# Mutating a minibinder against a bacterial HEPN AbiU2-like domain-containing protein

Target sequence: MFTVDSNFIGEFKTGDNINYNLKVLSVLYQSQCDAPSEDAPLFCKPIIISLTSVVEALLHDLFYRINNFTSEGVENIADEVLEAVREKTLDQFATYIDGAKKHKLLGEDDDLYDELHALRQVRNRIHIQNAKQILDRDEVRVFTPACQESAELALEQVIKHVSSSYMRSDFTQGYVDDFQLPWEERLTDEM

Starting binder: SSYEDHKETAENLKKLVKKMSLEDLEEILDVIYDQEKLLELLKKYSKKYGQEEEYEKIKKFFEKYGNEGIALSEAAVIKEIKRRRQ

This is the structural model for those sequences.
Amino acid sequence: MFTVDSNFIGEFKTGDNINYNLKVLSVLYQSQCDAPSEDAPLFCKPIIISLTSVVEALLHDLFYRINNFTSEGVENIADEVLEAVREKTLDQFATYIDGAKKHKLLGEDDDLYDELHALRQVRNRIHIQNAKQILDRDEVRVFTPACQESAELALEQVIKHVSSSYMRSDFTQGYVDDFQLPWEERLTDEM
Amino acid sequence: SSYEDHKETAENLKKLVKKMSLEDLEEILDVIYDQEKLLELLKKYSKKYGQEEEYEKIKKFFEKYGNEGIALSEAAVIKEIKRRRQ
């Protein structure tokens, strides 16, 4: 379990709901740990869907700030990026990822943006009847421990980037509780 | 500057919410995303506690910064509720 500072959230209810979903994830991880080894993989689907939905909420909040704030809430975002984003309707997970990639809002590593799109497609399997997916038709081969690890890393990359790069002013500090992520931290600053 | 405007408004909102009852703070939260109703309540309570000059500055902040006024108001109310419940 590791903590990430919440001092980047623009909308309280979004931040509060992220914390609620991280608590749901904590319960799911405990249940996965306690399950017999043959049942533990069954938790991968709800865990991956929840992790990916938290990623979507983080990106939604970033674009909410860009579209609705004129100064304090967007101080760390270049004016030309603000203007370009505000000219478009970015209101879906796919368009959040594409907008973030175009403007390098989550950094310059194209592999991250590709992984976010892959996870978005995996999350869309919540619609069990979806036969036109480019993913394996067998959900057991989609919702795997490896996919869960990829979702954990993707969420860690996104939340740490927005927390470090898009901090708000100190007078908003603490109105959203800091985020408790219920898995083993992979991205540590060792240098 | 924008930073100084935000700091002043956060301080004025903090001064107001410290005087308000928990019931009144919850009333603010019920309308927090409706700027017109929020400003009506902020005006009402500012008048009640003799903070009308501070209210006029808060109102001017909302005129200049829009939704950022909502964000500062929500932060002020929630921080005060948390402080009382410690």
């Amino acid at each position: 379990m590791f903590t990430v500072d919440s001092n980047f959230i623009g909308e309280f209810k979004t931040g509060d709901n992220i914390n609620y979903n991280l608590k749901v994830l904590s319960v799911l991880y405990q249940s996965q740990c306690d399950a017999p080894s043959e049942d533990a993989p069954l938790f991968c689907k709800p865990i991956i869907i929840s992790l990916t939905s938290v990623v979507e909420a983080l990106l939604h909040d970033l674009f909410y700030r860009i579209n609705n704030f004129t100064s304090e809430g967007v101080e760390n975002i270049a004016d030309e990026v603000l203007e370009a984003v505000r000219e478009k309707t970015l209101d879906q997970f796919a368009t959040y990822i594409d907008g973030a990639k175009k403007h390098k809002l989550l950094g310059e590593d194209d592999d991250l943006y590709d992984e976010l799109h892959a996870l978005r497609q995996v999350r869309n399997r919540i619609h069990i009847q979806n036969a036109k997916q480019i993913l394996d038709r067998d959900e057991v081969r989609v919702f795997t421990p490896a996919c869960q690890e990829s979702a954990e890393l993707a969420l860690e990359q996104v939340i740490k980037h927005v927390s470090s790069s898009y901090m708000r002013s100190d007078f908003t500090q603490g109105y959203v509780d800091d985020f408790q992520l219920p898995w083993e931290e992979r991205l540590t600053d060792e240098m | 500057s924008s930073y100084e405007d935000h700091k002043e408004t956060a301080e004025n909102l903090k001064k107001l919410v410290k005087k308000m009852s928990l019931e009144d703070l919850e009333e603010i939260l019920d309308v927090i995303y409706d700027q017109e109703k929020l400003l009506e309540l902020l005006k009402k309570y500012s008048k009640k506690y003799g903070q009308e000059e501070e209210y006029e500055k808060i109102k001017k902040f909302f005129e200049k910064y829009g939704n950022e006024g909502i964000a500062l108001s929500e932060a002020a109310v929630i921080k005060e509720i948390k402080r009382r419940r410690q």

All structures and effects on binding described here are computed predictions, not measurements.

## Variant 1: H6Y/K82H

With H6Y/K82H, the binder is predicted to bind about as tightly as before, so the starting design remains the baseline. In binder helix 1, Tyr6 lies against target Glu72 and Phe171, as His6 does. In helix 5, His82 gives up Lys82's salt bridge to target Asp177 and its hydrogen bonds to the target's Gly174 and Tyr175 backbone. Hydrogen bonds from binder Ser2 and Lys79 also diminish, but new packing of binder Lys7 against target Phe171 may partly compensate.

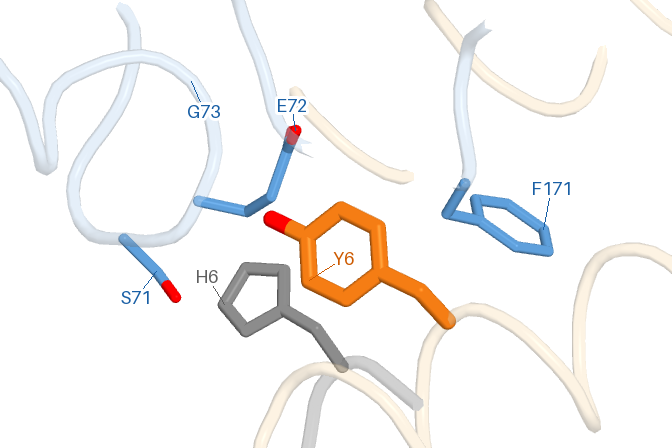
H6Y near target Glu72 and Phe171, with the old side chain gray, the new one orange and target residues blue. Throughout, dashed lines are the polar contacts of just the one model drawn; some don't hold up in repeat predictions, and the text doesn't count them.

## Variant 2: E68R/I78V

For complex formation, E68R/I78V is a predicted loss. Both positions lie in binder helix 5, where Glu68 hydrogen-bonds to the backbone of target Thr70 and Ser71, and Ile78 rests against target Phe12. The variant cannot be placed reliably on the target. Either the reversed charge or the smaller hydrophobic side chain could be responsible.

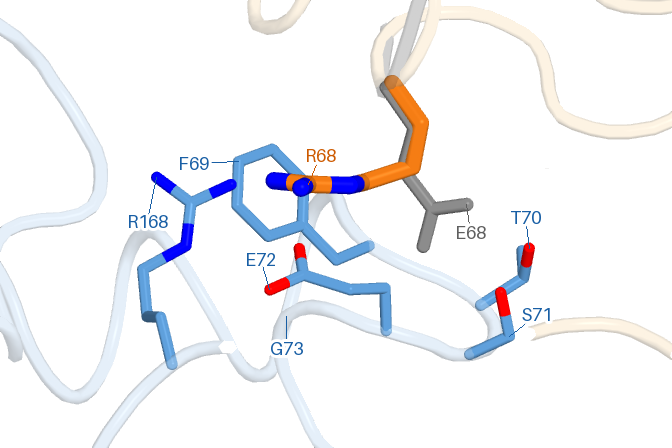
E68R laid onto the earlier design's pose, near target Phe69, Thr70 and Ser71.

## Variant 3: Q35R/K79Y

The computed outcome for Q35R/K79Y is a gain, and this variant becomes the baseline. Binder position 35, in helix 3, has no lasting target contact with either side chain. In helix 5, Tyr79 keeps Lys79's packing against target Tyr175 but loses its hydrogen bonds to the target's Phe171 and Gln173 backbone. Pairing aromatic rings may help, but packing is also lost elsewhere, so the contacts do not readily explain the gain.

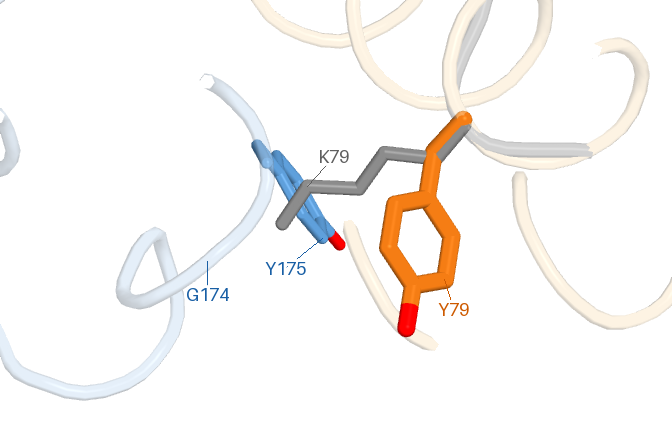
K79Y beside target Gly174 and Tyr175, with the old binder laid onto the new pose.

## Variant 4: Y79K

The expected effect of Y79K is weaker binding. This reversion removes the ring that meets target Tyr175 and leaves the binding geometry uncertain. Because binder Arg35 stays in place, the comparison isolates position 79: this background favors tyrosine, which is retained.

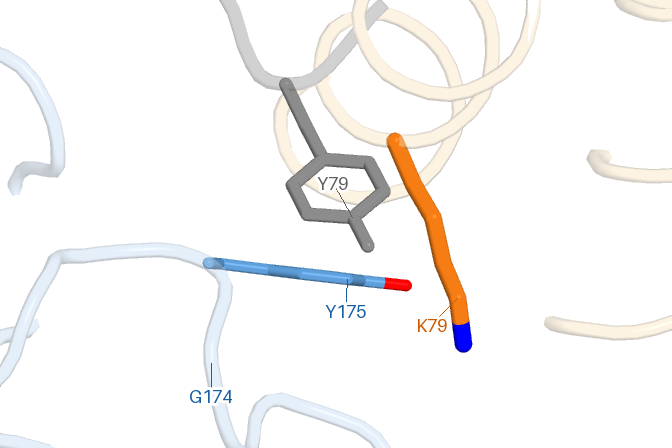
Y79K beside target Gly174 and Tyr175.

## Variant 5: K64N/Y79T

With K64N/Y79T, the modelled binder holds the target less tightly. Its Lys64, in helix 4, only grazes target Thr70, whereas its Tyr79 sits against target Tyr175. No dependable complex emerges for the variant. Losing the ring is a plausible cause, as in variant 4, although K64N may contribute.

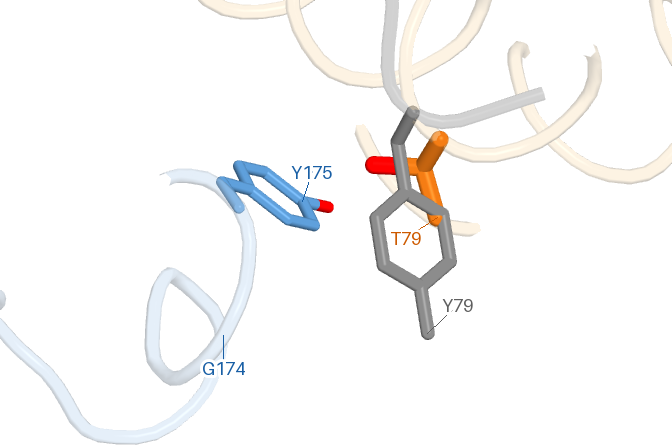
Y79T beside target Gly174 and Tyr175.

## Variant 6: Y33R

Y33R brings a large predicted loss in complex formation. Tyr33 occupies a binder loop and just brushes target Glu11 and Lys13, while the arginine variant has no well-defined placement. Such light contacts do not explain so large an effect, though repulsion from target Lys13 or a disturbed binder loop might.

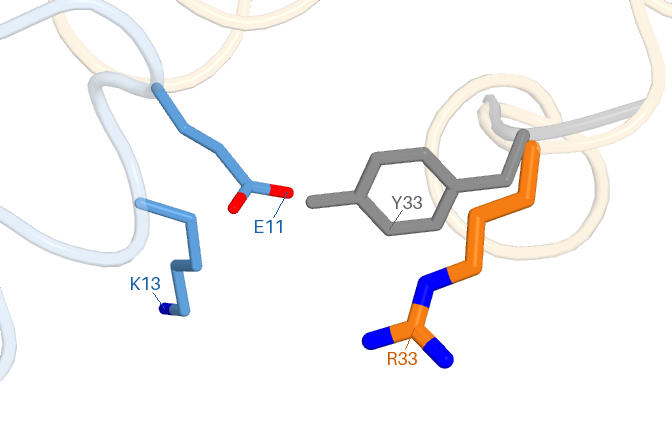
Y33R near target Glu11 and Lys13.

## Variant 7: E68H/K82E

Against the baseline, the computed outcome for E68H/K82E is a large loss. In the baseline, binder Glu68 contacts target Phe69 and hydrogen-bonds to target Thr70, while binder Lys82 forms a salt bridge with target Asp177. The variant's contacts are unresolved. It removes the carboxylate at 68 and could set one acid against another at 82, and these effects cannot be separated.

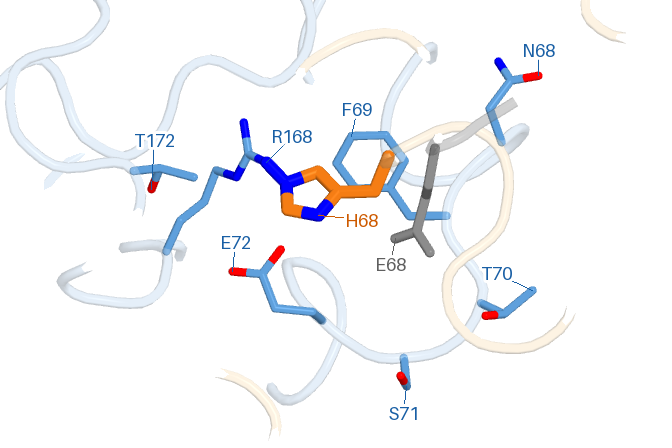
E68H near target Phe69, Thr70 and Glu72.

## Variant 8: E68R

E68R alone is expected to make binding much weaker. Binder Glu68 sits close to the similarly charged target Glu72, so a positive residue might seem attractive, yet no credible bound arrangement results. The target loop around Thr70 may need a hydrogen-bond acceptor, a role that arginine's side chain cannot fill.

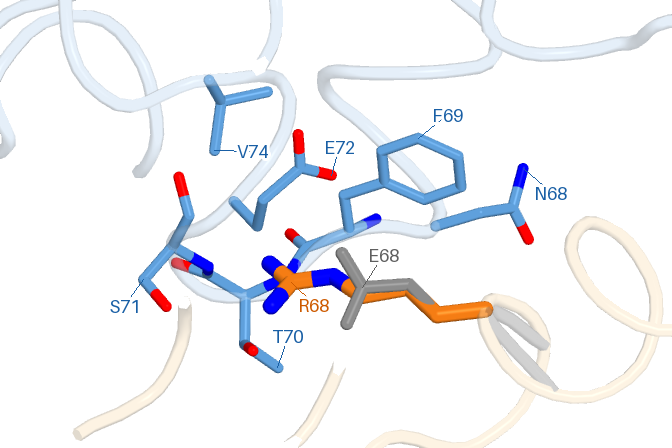
E68R laid onto the earlier design's pose, near target Thr70, Ser71 and Glu72.

## Variant 9: E68Y

With E68Y, the binder is predicted to bind far less tightly. Tyrosine removes the negative charge near target Glu72, but the complex again becomes uncertain. A bulky ring probably fits poorly where the glutamate meets target Phe69 and Thr70.

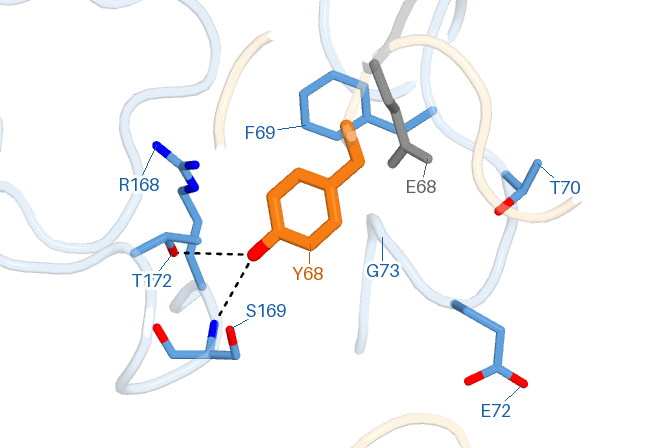
E68Y near target Phe69, Thr70 and Glu72.

## Variant 10: N67E/L72V

The modelled consequence of N67E/L72V is a large loss in binding. In binder helix 5, Asn67 packs against and hydrogen-bonds to target Asn68, and Leu72 makes glancing contact with target Phe171. The variant lacks a reliable placement. Exchanging an amide for a longer acid may spoil the polar contact, and valine suits a helix less well than leucine, so either mutation could matter.

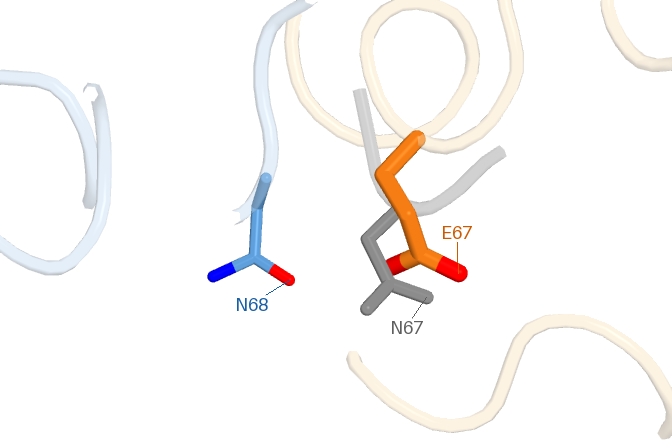
N67E beside target Asn68.

## Variant 11: E68D

The predicted outcome for E68D is a large gain, and it joins the baseline. Where binder Glu68 hydrogen-bonds only to target Thr70, Asp68 bonds to the backbone of target Thr70, Ser71 and Glu72, and to that serine's side chain. Shortening the acid by one methylene group apparently seats its carboxylate where the loop's donors converge.

Neighboring contacts change too. Binder His6 gains a hydrogen bond to target Ser71, the backbone of binder Tyr65 gains one to target Thr70, and binder Ala71 settles against target Glu72. Binder Asn67 loses contact with target Asn68.

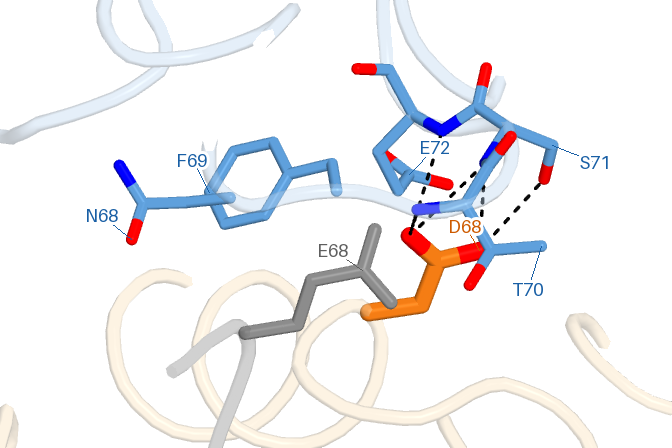
E68D beside target Thr70, Ser71 and Glu72.

## Variant 12: H6E

The expected effect of H6E is much weaker binding. Binder Glu6 still lies against target Phe171, but lacks the histidine's hydrogen bond to target Ser71 and its packing with target Glu72. An acid probably suits this site poorly because that target glutamate is already negative.

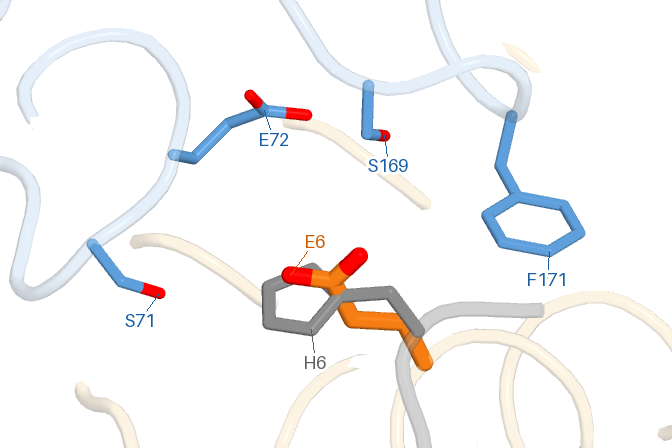
H6E near target Ser71, Glu72 and Phe171.

## Variant 13: Y79K

With Y79K, the binder is now predicted to bind more tightly, and the mutation is carried forward. In the Asp68 baseline, binder Tyr79 only hydrogen-bonds to the backbone of target Gln173. Lys79 reaches the backbone of both target Phe171 and Gln173 and lies along target Tyr175, although binder Lys82 loses its bond to that tyrosine's backbone.

The same mutation is unfavorable in variant 4, and the two backgrounds differ only by E68D. Aspartate may shift the binder enough to change which side chain fits at 79, so a result in one background need not transfer to another.

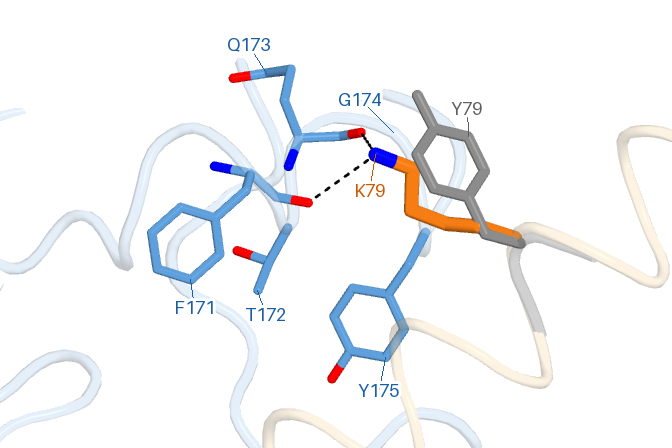
Y79K near target Phe171, Gln173 and Tyr175.

## Variant 14: E74L

For complex formation, E74L is a large computed loss. Glu74, in binder helix 5, hydrogen-bonds to the backbone of target Phe12 and packs against target Phe12 and Tyr175. Leu74 merely skims target Gly10 and Tyr64. Binder Tyr33 shifts from target Glu11 to target Tyr64, and binder His6 and Ala71 lose hydrogen bonds. Despite its aromatic neighbors, this position seems to need a polar tip.

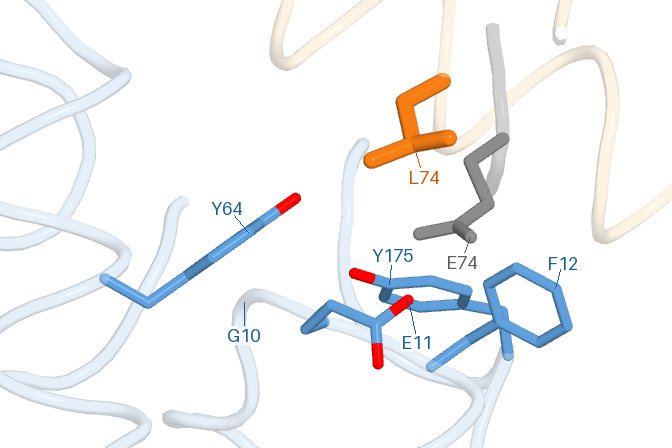
E74L near target Gly10, Phe12, Tyr64 and Tyr175.

## Variant 15: H6E/L72V

Compared with the baseline, H6E/L72V gives a large predicted loss. Binder Glu6 hydrogen-bonds to target Ser169 instead of Ser71 and brings its charge close to target Glu72. Binder Val72, like the leucine, makes only marginal contact, and binder Asp68 loses its bond to the target's Glu72 backbone. Variant 12 suggests that H6E is sufficient for the loss, leaving the role of L72V unknown.

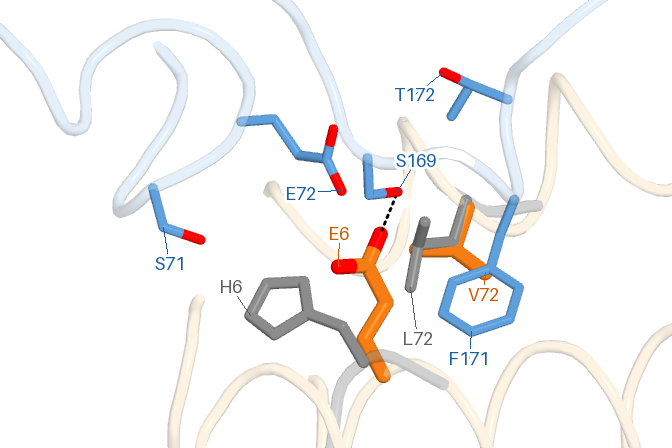
H6E/L72V near target Glu72, Ser169 and Phe171.

## Variant 16: H6E/D24E

H6E/D24E is expected to weaken binding greatly. Binder position 24, in helix 2, has no persistent target contact before or after. Of the histidine's partners, binder Glu6 keeps only target Phe171, while contacts elsewhere are both gained and lost. H6E is again the likelier cause.

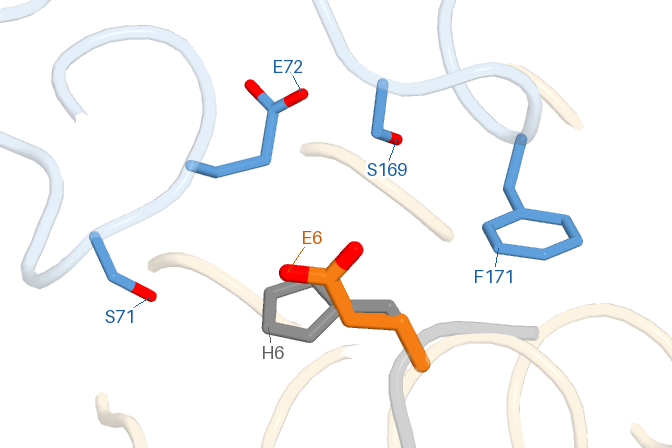
H6E near target Ser71, Glu72, Ser169 and Phe171.

## Variant 17: L72E

With L72E, the binder is predicted to bind far less tightly. Binder Leu72 only lightly touches target Glu72, Arg168 and Thr172, yet the variant has no clear bound arrangement. Adding an acid near target Glu72 and binder Asp68 may concentrate too much negative charge.

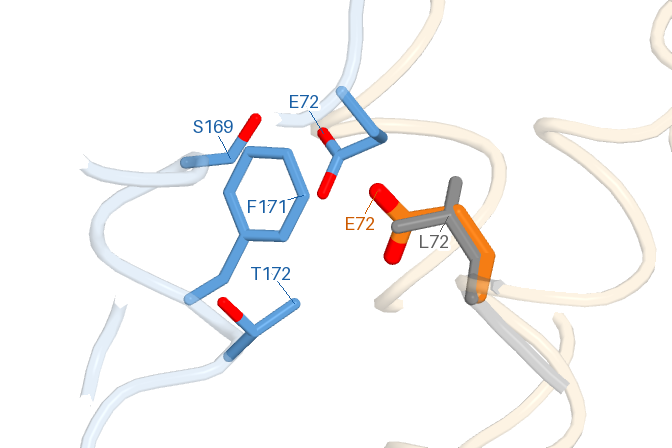
L72E laid onto the earlier design's pose, near target Glu72, Phe171 and Thr172.

## The final design: Q35R/E68D

Variant 13 is the best design, with a confidently modelled interface and much stronger predicted binding than the start. Position 79 has returned to lysine, leaving only Q35R/E68D. The benefit of E68D is isolated by variant 11, whereas any contribution from Q35R remains unestablished.

Final binder: SSYEDHKETAENLKKLVKKMSLEDLEEILDVIYDREKLLELLKKYSKKYGQEEEYEKIKKFFEKYGNDGIALSEAAVIKEIKRRRQ

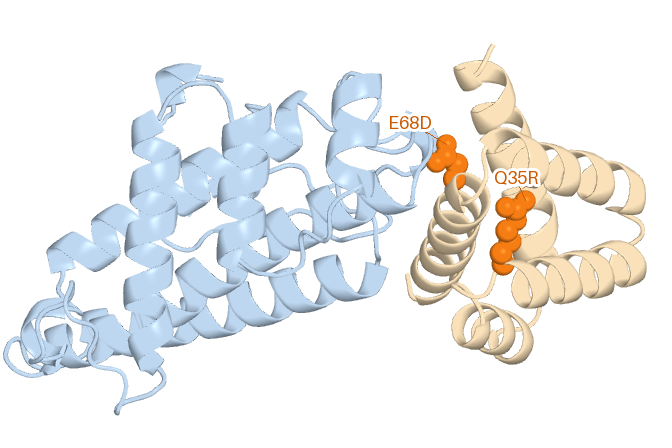
The final complex, with the target pale blue, the binder pale orange and side chains that differ from the start as orange spheres.

## What this target wants from a binder

The predictions favor a short acid, aspartate, at binder position 68 to accept hydrogen bonds from the target's Thr70–Glu72 loop. They also favor histidine at 6, bridging target Ser71 and Phe171, and glutamate at 74, reaching the backbone of target Phe12. With binder Asp68 present, lysine is preferred to tyrosine at 79, and tyrosine fares better than arginine at 33.

Other modelled contacts are not tested singly. Binder Tyr3, Lys7 and Ala10 surround target Phe171, binder Ala75 and Ile78 cover target Tyr175, and binder Lys82 pairs with target Asp177.

The predictions disfavor large or positive side chains at 68, glutamate at 6 or 72, and leucine at 74. Overall, they favor polar groups of just the length to meet the target's exposed loop backbone, supported by packing against its aromatic rings.